Designing an antibody against a Dyella DUF6881 protein

A tryptophan on a beta strand, with aliphatic side chains and a glycine-rich loop nearby, marks this site on a DUF6881 domain-containing protein from Dyella. The binder is an antibody Fv. All structures and binding effects here come from computation rather than measurement.

Target sequence: MEYIRVLWKGVGLGYPIEILLEIGPDGYQRRKVERFADGRVALASARFAEGDTRLDETPSPSLAEIDADPEFVAQRMTRMEFERAWNDGFLTRRATS

Starting design: VH: QVQLQESGPGLVKPSQTLSLSCTVSGGSVSDSDYVWSWIRQYPGKGLEWIGYIYNPDYTYYNPSLKSRITISQHTSENQFSLKLNSVTVADTAVYYCARGPVDQGPHSSFDIWGQGTMVTVSS VL: QSVLTQPPSASGSPGQSVTISCTGTSSNMFYPNYYSWYQHHPGKAPKLIISEDNKRPSGVPDRFSGSKSGNTASLTVSGLQAEDEAEYYCSSNNPKNGLVFGGGTKLTVL

Computed backbone of the complex, before any changes:
């Protein structure tokens, strides 16, 4: 498993300012966390997708590919950091529903 | 059932500020499910998105116009407005207001439009 | 500055089919482009007729259909009727520029 944190510069309301990726050994996304400028968090996995937050149907771009694009800043993150963000997003979603 | 109607002066002199209002009926401009947008159509040319307002603290503007645009919400009149500063003849267009979902992602579109108001910038 | 390229005009006879193309030039690695189509009769409000490449909003006749291949969207109007004579605009939502429109296609019913 690989975990990547992506910052997306200068985007509008319906696009995430931060994207967190869990990528399997096969190169496909397993889970995704997206955070938006208004503080909204959206989650995706094989079991569900929230709004426009969905797993890619093709192999995920690598950290190097993402960071080479001037629109993004990409860095490696730990599994523990990803799980914290996932759980916080899941609890926030449940609390508001 | 929601309807949008543009209003404002049809003629504006160069270097002045263009001010338009959009009146929302059958719904609320403060409905948190929607964004409220301005779009314009040049004479004999295509459409250009100007910007939208979600709430008083969140507006999003077309980068090409951003320095000249103010979009505001007026909840007591159930309206939202456009101010475009320092107009030139190039700002002559039909101006539309429109509604779209708050989730302004790649799938979103503007489902309700006003009929438009012609604004001419001329000396 | 958006570039969605449409032919400036199209025409067809009543009962025939006409296809209008819309070609985009940009996408990003996380969000594919999705296309919408608006019908505009002069003096009236623009009407959303296709969203998300191929979805018809309620009240839009099923003779309007949309598709996408790569960065090219297509609107097909089958069973062409006189009332279909209008301007047709494609659009795509751009993460930085918001709603981006094509130049429009004037459809003439012969």
């Amino acid at each position: 498993m690989e975990y990547i944190r992506v910052l997306w510069k200068g985007v509008g309301l319906g696009y995430p300012i931060e994207i967190l990726l869990e990528i399997g050994p096969d190169g496909y996304q397993r889970r995704k966390v997206e955070r938006f400028a208004d503080g909204r968090v959206a989650l995706a996995s094989a079991r569900f997708a929230e709004g426009d937050t969905r797993l890619d149907e093709t192999p995920s771009p690598s950290l190097a590919e993402i960071d080479a694009d001037p629109e993004f800043v990409a860095q490696r993150m730990t599994r523990m950091e990803f799980e914290r963000a996932w759980n916080d997003g899941f609890l926030t979603r449940r609390a508001t529903s | 059932q929601v309807q949008l109607q543009e209003s404002g002066p049809g003629l504006v002199k160069p270097s002045q500020t263009l001010s338009l209002s959009c009146t929302v009926s059958g719904g609320s401009v403060s409905d948190s499910d929607y964004v409220w947008s301005w779009i314009r159509q040049y004479p004999g040319k295509g459409l250009e998105w100007i910007g939208y307002i979600y709430n008083p603290d969140y507006t999003y503007y077309n980068p090409s116009l951003k320095s000249r645009i103010t979009i505001s919400q007026h909840t007591s009149e159930n309206q939202f407005s456009l101010k475009l500063n320092s107009v030139t003849v190039a700002d002559t267009a039909v101006y539309y207001c429109a509604r779209g979902p708050v989730d302004q992602g790649p799938h979103s579109s503007f489902d309700i439009w006003g009929q438009g108001t012609m604004v001419t910038v001329s000396s | 500055q958006s570039v969605l390229t449409q032919p400036p005009s199209a025409s067809g006879s009543p009962g025939q089919s006409v296809t209008i193309s819309c070609t985009g030039t940009s996408s990003n690695m996380f969000y594919p482009n999705y296309y919408s189509w608006y019908q505009h009769h002069p003096g009236k409000a623009p009407k959303l007729i296709i969203s998300e490449d191929n979805k018809r909003p309620s009240g839009v006749p099923d003779r309007f259909s949309g598709s996408k291949s790569g960065n090219t969207a297509s609107l097909t109007v089958s069973g062409l009727q006189a009332e279909d004579e209008a301007e047709y605009y494609c659009s795509s939502n751009n993460p930085k520029n918001g709603l981006v429109f094509g130049g429009g296609t004037k459809l003439t019913v012969l």

Binder residues carry H: for the heavy chain or L: for the light chain, and target residues have no prefix. Numbering is sequential along each chain. Every trial is made on, and compared with, the running best, which begins as the starting design.

Problem 1. What happens when L:N28D in CDR-L1 is combined with L:P95V in CDR-L3?

Solution. The pair is predicted to impair binding and is dropped. Originally both residues rest against W8, while L:P95 also touches Y15 and forms a backbone hydrogen bond with G12. The variant has no reliable pose. Either the added charge or the loss of proline's rigidity could be responsible.

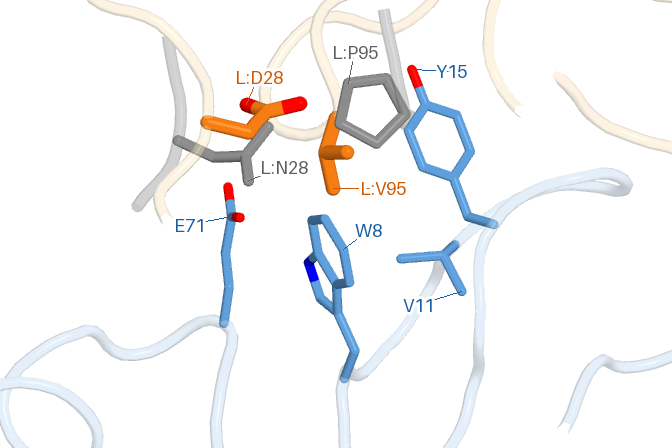
L:N28D and L:P95V are shown near W8, V11, Y15 and E71, with old side chains gray, new ones orange and target residues blue. Dashes in these pictures mark polar contacts in a single prediction; some don't hold up in repeat predictions, and the text doesn't count them.

Problem 2. How does H:V102L in CDR-H3 fare together with L:P95R?

Solution. Predicted binding is greatly impaired, so neither edit stays. H:V102 had contacted L13, but the variant cannot be placed with confidence. A long, charged arginine may fit poorly where proline met W8 and Y15, although the leucine could also contribute.

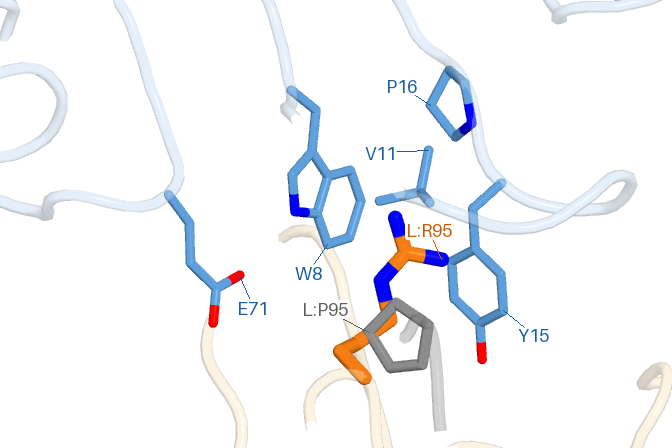
L:P95R, laid onto the earlier design's pose, is shown with W8, V11, Y15, P16 and E71.

Problem 3. What does H:Q104T do in CDR-H3?

Solution. Predicted binding is essentially unchanged, and the edit is not kept. Glutamine has no stable contact here and threonine only grazes D52, so there seems little to lose or gain.

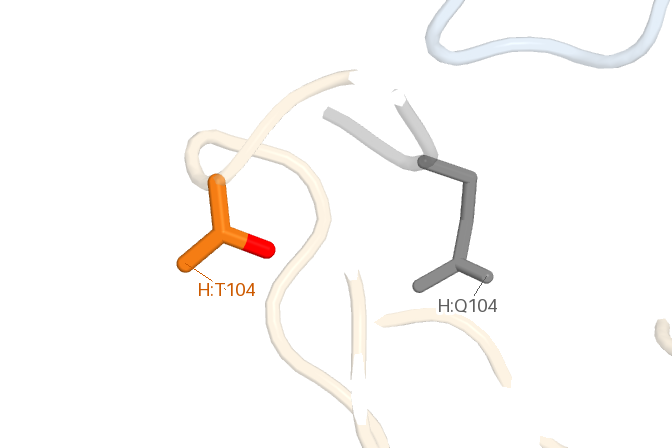
H:Q104T is shown with the old binder laid onto the new pose and no target residue close enough to draw.

Problem 4. What follows from L:Y31K in CDR-L1?

Solution. This edit is predicted to improve binding greatly, giving a new running best. Tyrosine lay against W8, Y15 and P16 and hydrogen-bonded to E34. Lysine preserves that packing, forms a salt bridge with E34 and adds a hydrogen bond to the D52 backbone. Its hydrocarbon stem probably suits the rings while its charged tip suits the acid. Elsewhere, L:F30 gains contact with W8, though L:P95 and L:K96 lose their hydrogen bonds to the G12 and K9 backbones.

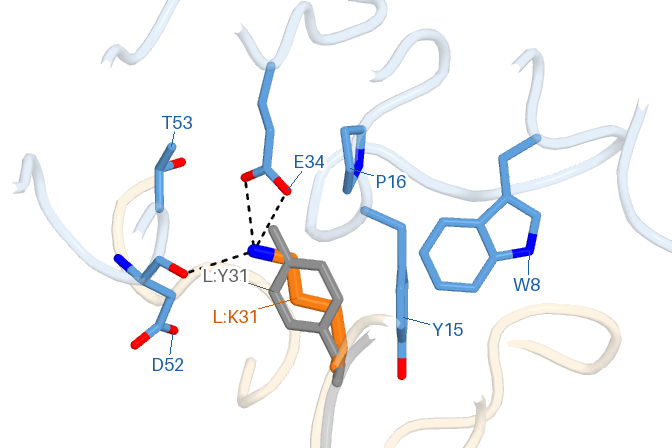
L:Y31K is shown among W8, Y15, P16, E34, D52 and T53.

Problem 5. What is the effect of H:V35D in CDR-H1?

Solution. Binding is predicted to be severely impaired, and valine stays. It only brushes L13, aspartate makes no lasting contact, and H:Y58 picks up D38. These small changes do not explain the result; perhaps the charge disturbs the antibody's own packing.

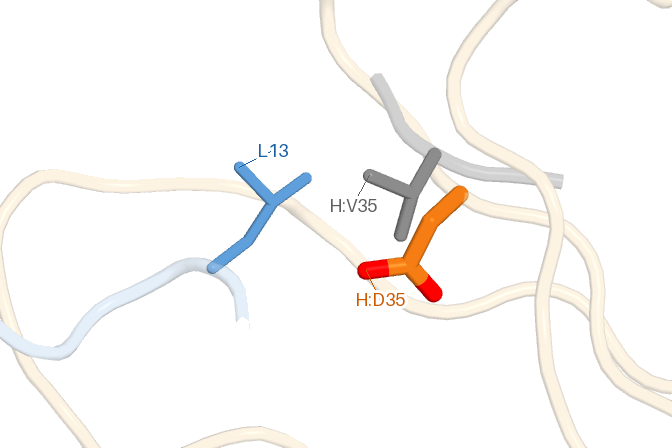
H:V35D is shown beside L13.

Problem 6. How does the design respond to L:F30I in CDR-L1?

Solution. The edit is predicted to impair binding sharply and is discarded. Phenylalanine sits in a hydrophobic pocket formed by V6, W8, I19, I66 and F72. With isoleucine, no dependable pose emerges, suggesting that a smaller, branched side chain cannot replace the ring.

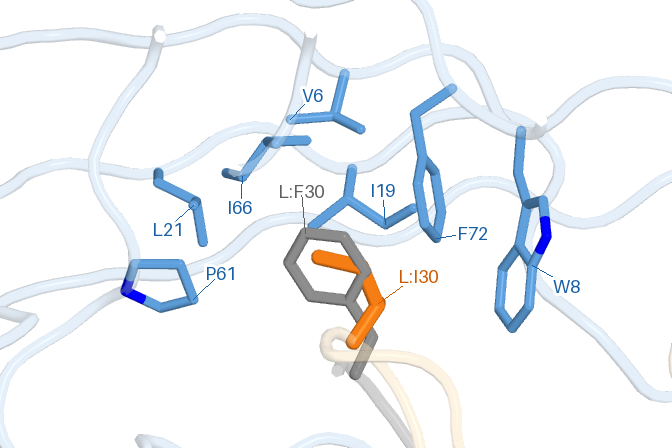
L:F30I is shown with V6, W8, I19, L21, P61, I66 and F72.

Problem 7. What does L:F30L do at the same position?

Solution. A large impairment of binding is predicted, so phenylalanine remains. Leucine still meets I19, I66 and F72 but loses V6 and W8, while L:K31 gains packing against E34. The pocket appears underfilled, so hydrophobicity alone seems insufficient.

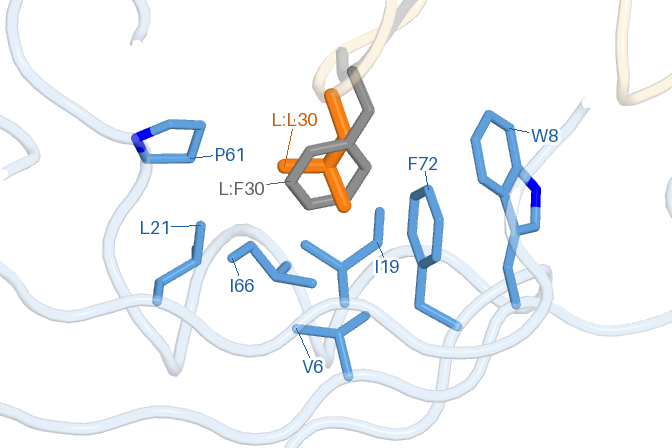
L:F30L is shown among V6, W8, I19, L21, P61, I66 and F72.

Problem 8. What comes of H:V102I in CDR-H3?

Solution. It is predicted to impair binding and is set aside. In the running best, valine has no persistent target contact, and isoleucine just skims L13. The contacts offer no clear explanation, though both larger replacements tried here might crowd the loop.

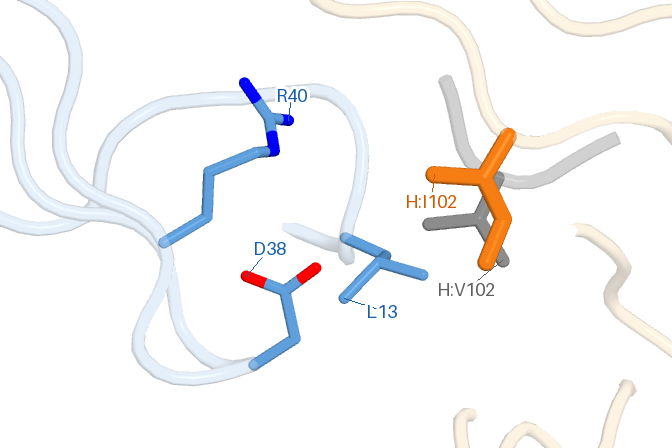
H:V102I is shown with L13, D38 and R40.

Problem 9. What happens with H:Y58L in CDR-H2 plus L:Y34R in CDR-L1?

Solution. Predicted binding stays about level, and the pair is not adopted. Leucine keeps tyrosine's contact with A37 but gives up L13, which H:Y60 now touches. Arginine turns a glancing contact with D52 into a salt bridge, while hydrogen bonds from H:Y60 to G10 and L:N93 to Y15 disappear. Gains and losses may cancel.

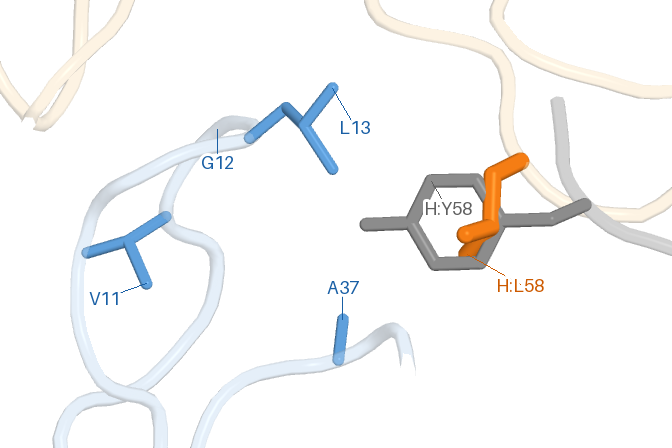
H:Y58L is shown near V11, G12, L13 and A37.

Problem 10. How does L:K96Q in CDR-L3 fare?

Solution. Glutamine is predicted to improve binding and joins the running best. Like lysine it packs against E71, but it also restores the hydrogen bond to the K9 backbone. A neutral amide may suit this spot because it can bond without bringing positive charge near K9. CDR-H3 also gains contacts with G51, G14 and the L13 backbone, while H:Y58 loses A37.

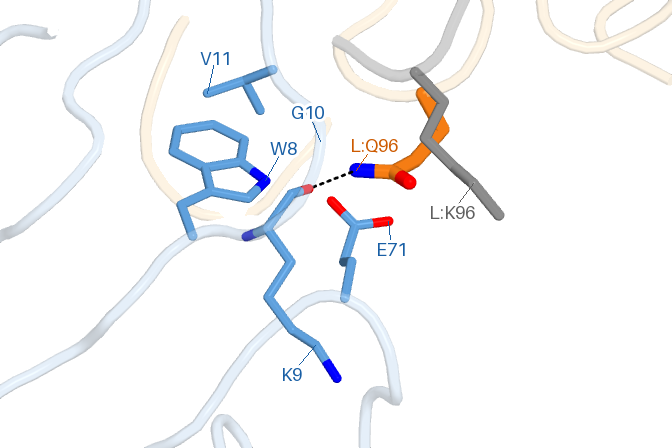
L:K96Q is shown with W8, K9, G10, V11 and E71.

Problem 11. What results from H:G105A in CDR-H3 together with L:P95V?

Solution. The combination is predicted to impair binding heavily and is left behind. Glycine lightly touched L13, G14 and D52, whereas alanine brushes only D52. Valine keeps proline's contact with W8 but loses Y15. The bond from H:H107 to L13 and a salt bridge from L:K31 to D52 also vanish. Either edit could reshape its loop, so the cause remains open.

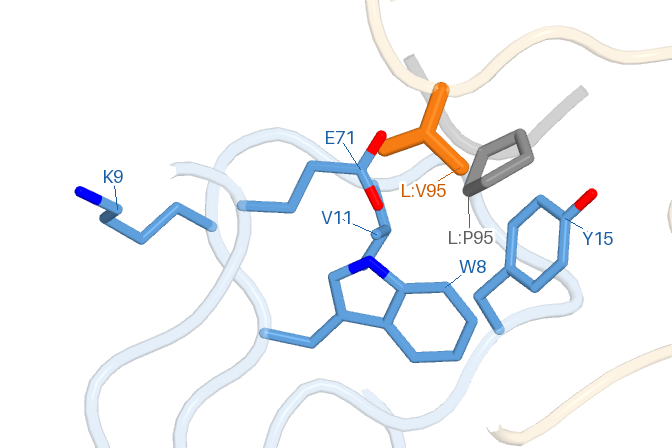
L:P95V is shown near W8, K9, V11, Y15 and E71.

Problem 12. What does L:F30L do now that L:Q96 is present?

Solution. Once more, predicted binding is greatly impaired and the edit is rejected. Phenylalanine contacts V6, W8, I19, P61, I66 and F72, whereas the leucine variant has no trustworthy pose. The preference for the ring appears to hold in both backgrounds.

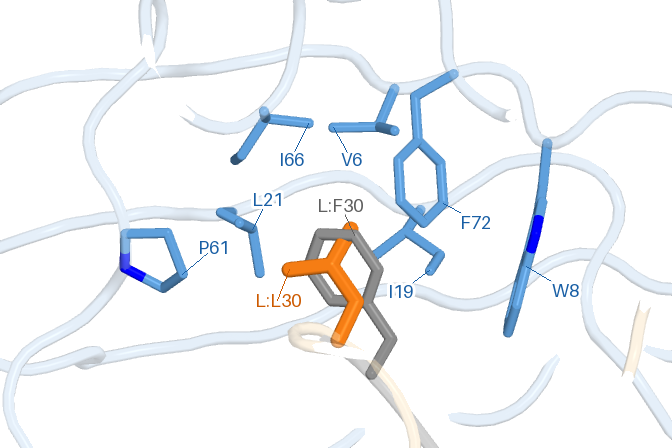
L:F30L is shown alongside V6, W8, I19, L21, P61, I66 and F72.

Problem 13. What is the effect of H:Y54G in CDR-H2?

Solution. Binding is predicted to be impaired, so tyrosine is retained. Its ring lies against L13, a contact glycine cannot supply. Hydrogen bonds from H:Y58 to L13, H:Y60 to G10 and H:Q104 to R40 go too, suggesting that the ring also steadies its surroundings.

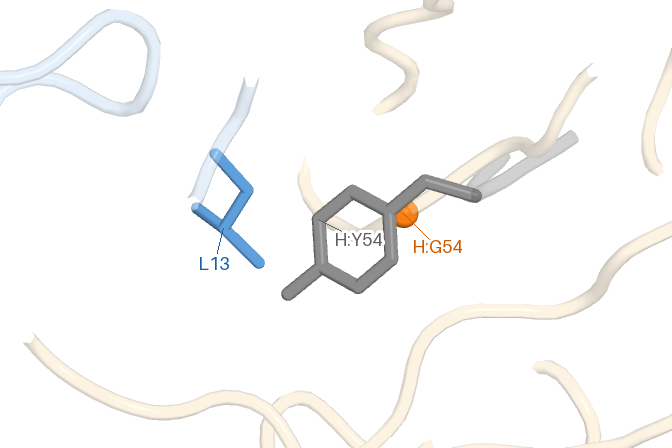
H:Y54G is shown next to L13.

Problem 14. How does L:K31M in CDR-L1 compare?

Solution. Methionine is predicted to impair binding and is not carried forward. It keeps the packing against W8, Y15 and P16 but loses lysine's salt bridges with E34 and D52 and its bond to the D52 backbone. Since the two side chains are similar in shape, the charged tip probably supplies lysine's advantage.

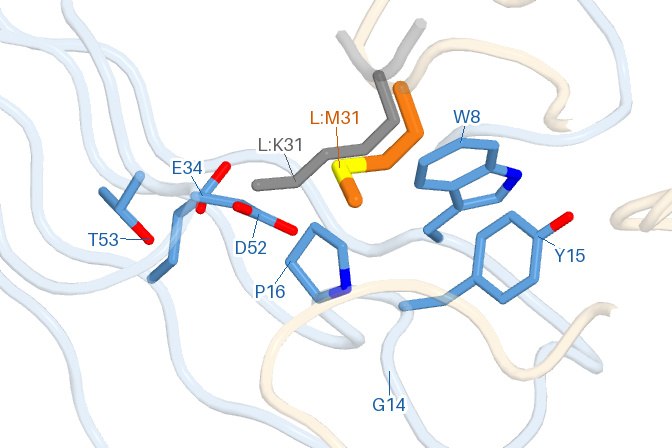
L:K31M is shown among W8, G14, Y15, P16, E34, D52 and T53.

Problem 15. What happens when H:Y60F in CDR-H2 accompanies H:H107R in CDR-H3?

Solution. Together they are predicted to improve binding, and both enter the running best. Phenylalanine keeps the packing along G10, V11 and G12 without tyrosine's hydrogen bond to G10. Arginine trades histidine's backbone bond with L13 for packing and a salt bridge at D52. CDR-L3 gains contacts with G10, V11 and Y15, while CDR-H3 loses R40, G51 and G14. The charge pairing is a plausible benefit, but neither edit is tested alone.

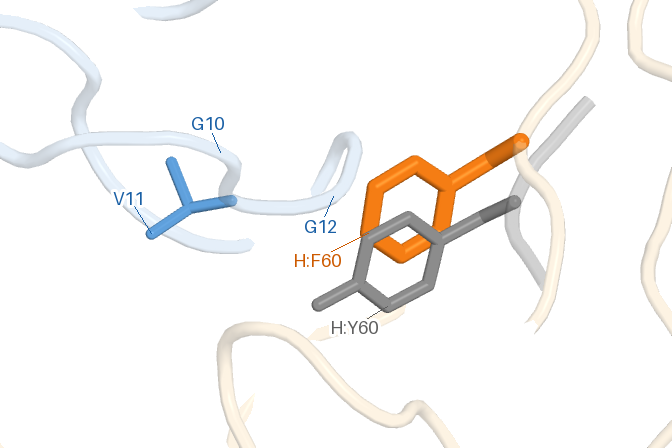
H:Y60F is shown beside G10, V11 and G12.

Problem 16. What does L:N93D do in CDR-L3?

Solution. No appreciable change in binding is predicted, and asparagine stays. Its backbone hydrogen-bonds to Y15, and aspartate both bonds to and packs against that residue. Similar size and a shared partner may explain the tie.

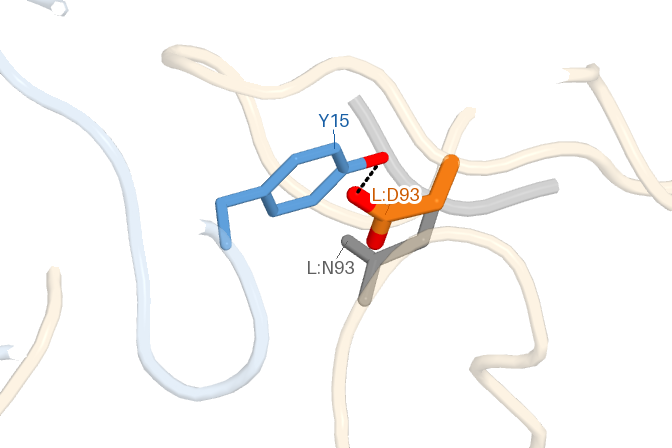
L:N93D is shown next to Y15.

The overall best design comes from trial 15 and carries L:Y31K, L:K96Q, H:Y60F and H:H107R. It is predicted to bind far better than the start, with a confidently modelled interface.

Final design: VH: QVQLQESGPGLVKPSQTLSLSCTVSGGSVSDSDYVWSWIRQYPGKGLEWIGYIYNPDYTFYNPSLKSRITISQHTSENQFSLKLNSVTVADTAVYYCARGPVDQGPRSSFDIWGQGTMVTVSS VL: QSVLTQPPSASGSPGQSVTISCTGTSSNMFKPNYYSWYQHHPGKAPKLIISEDNKRPSGVPDRFSGSKSGNTASLTVSGLQAEDEAEYYCSSNNPQNGLVFGGGTKLTVL

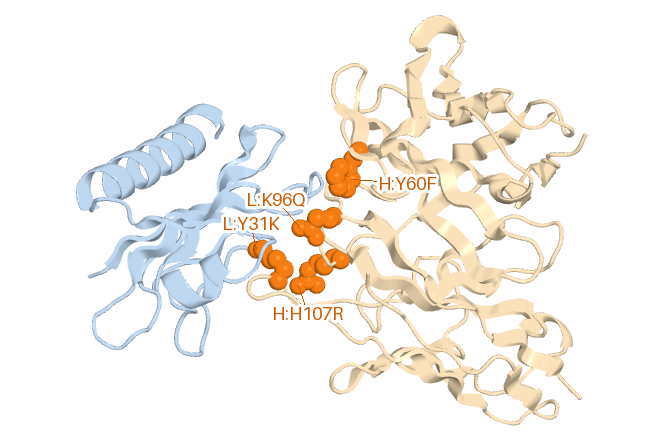
The whole final complex is shown with the target pale blue, the binder pale orange and side chains that differ from the start as orange spheres.

For this target, the predictions favor an aromatic ring at L:F30 to fill the hydrophobic pocket, and a long, positive side chain at L:K31 that passes W8, Y15 and P16 to reach E34. They favor a neutral amide at L:Q96 by the K9 backbone and a ring at H:Y54, which joins H:Y52 and H:Y58 around L13. H:F60 along the glycine-rich loop and positive H:R107 at D52 are supported as a pair. Proline at L:P95 looks worth keeping, although its replacements are only tried alongside other edits. The predictions argue against aliphatic substitutes for L:F30, removing the charge of L:K31, stripping the side chain from H:Y54, placing an acid at H:V35 or enlarging H:V102.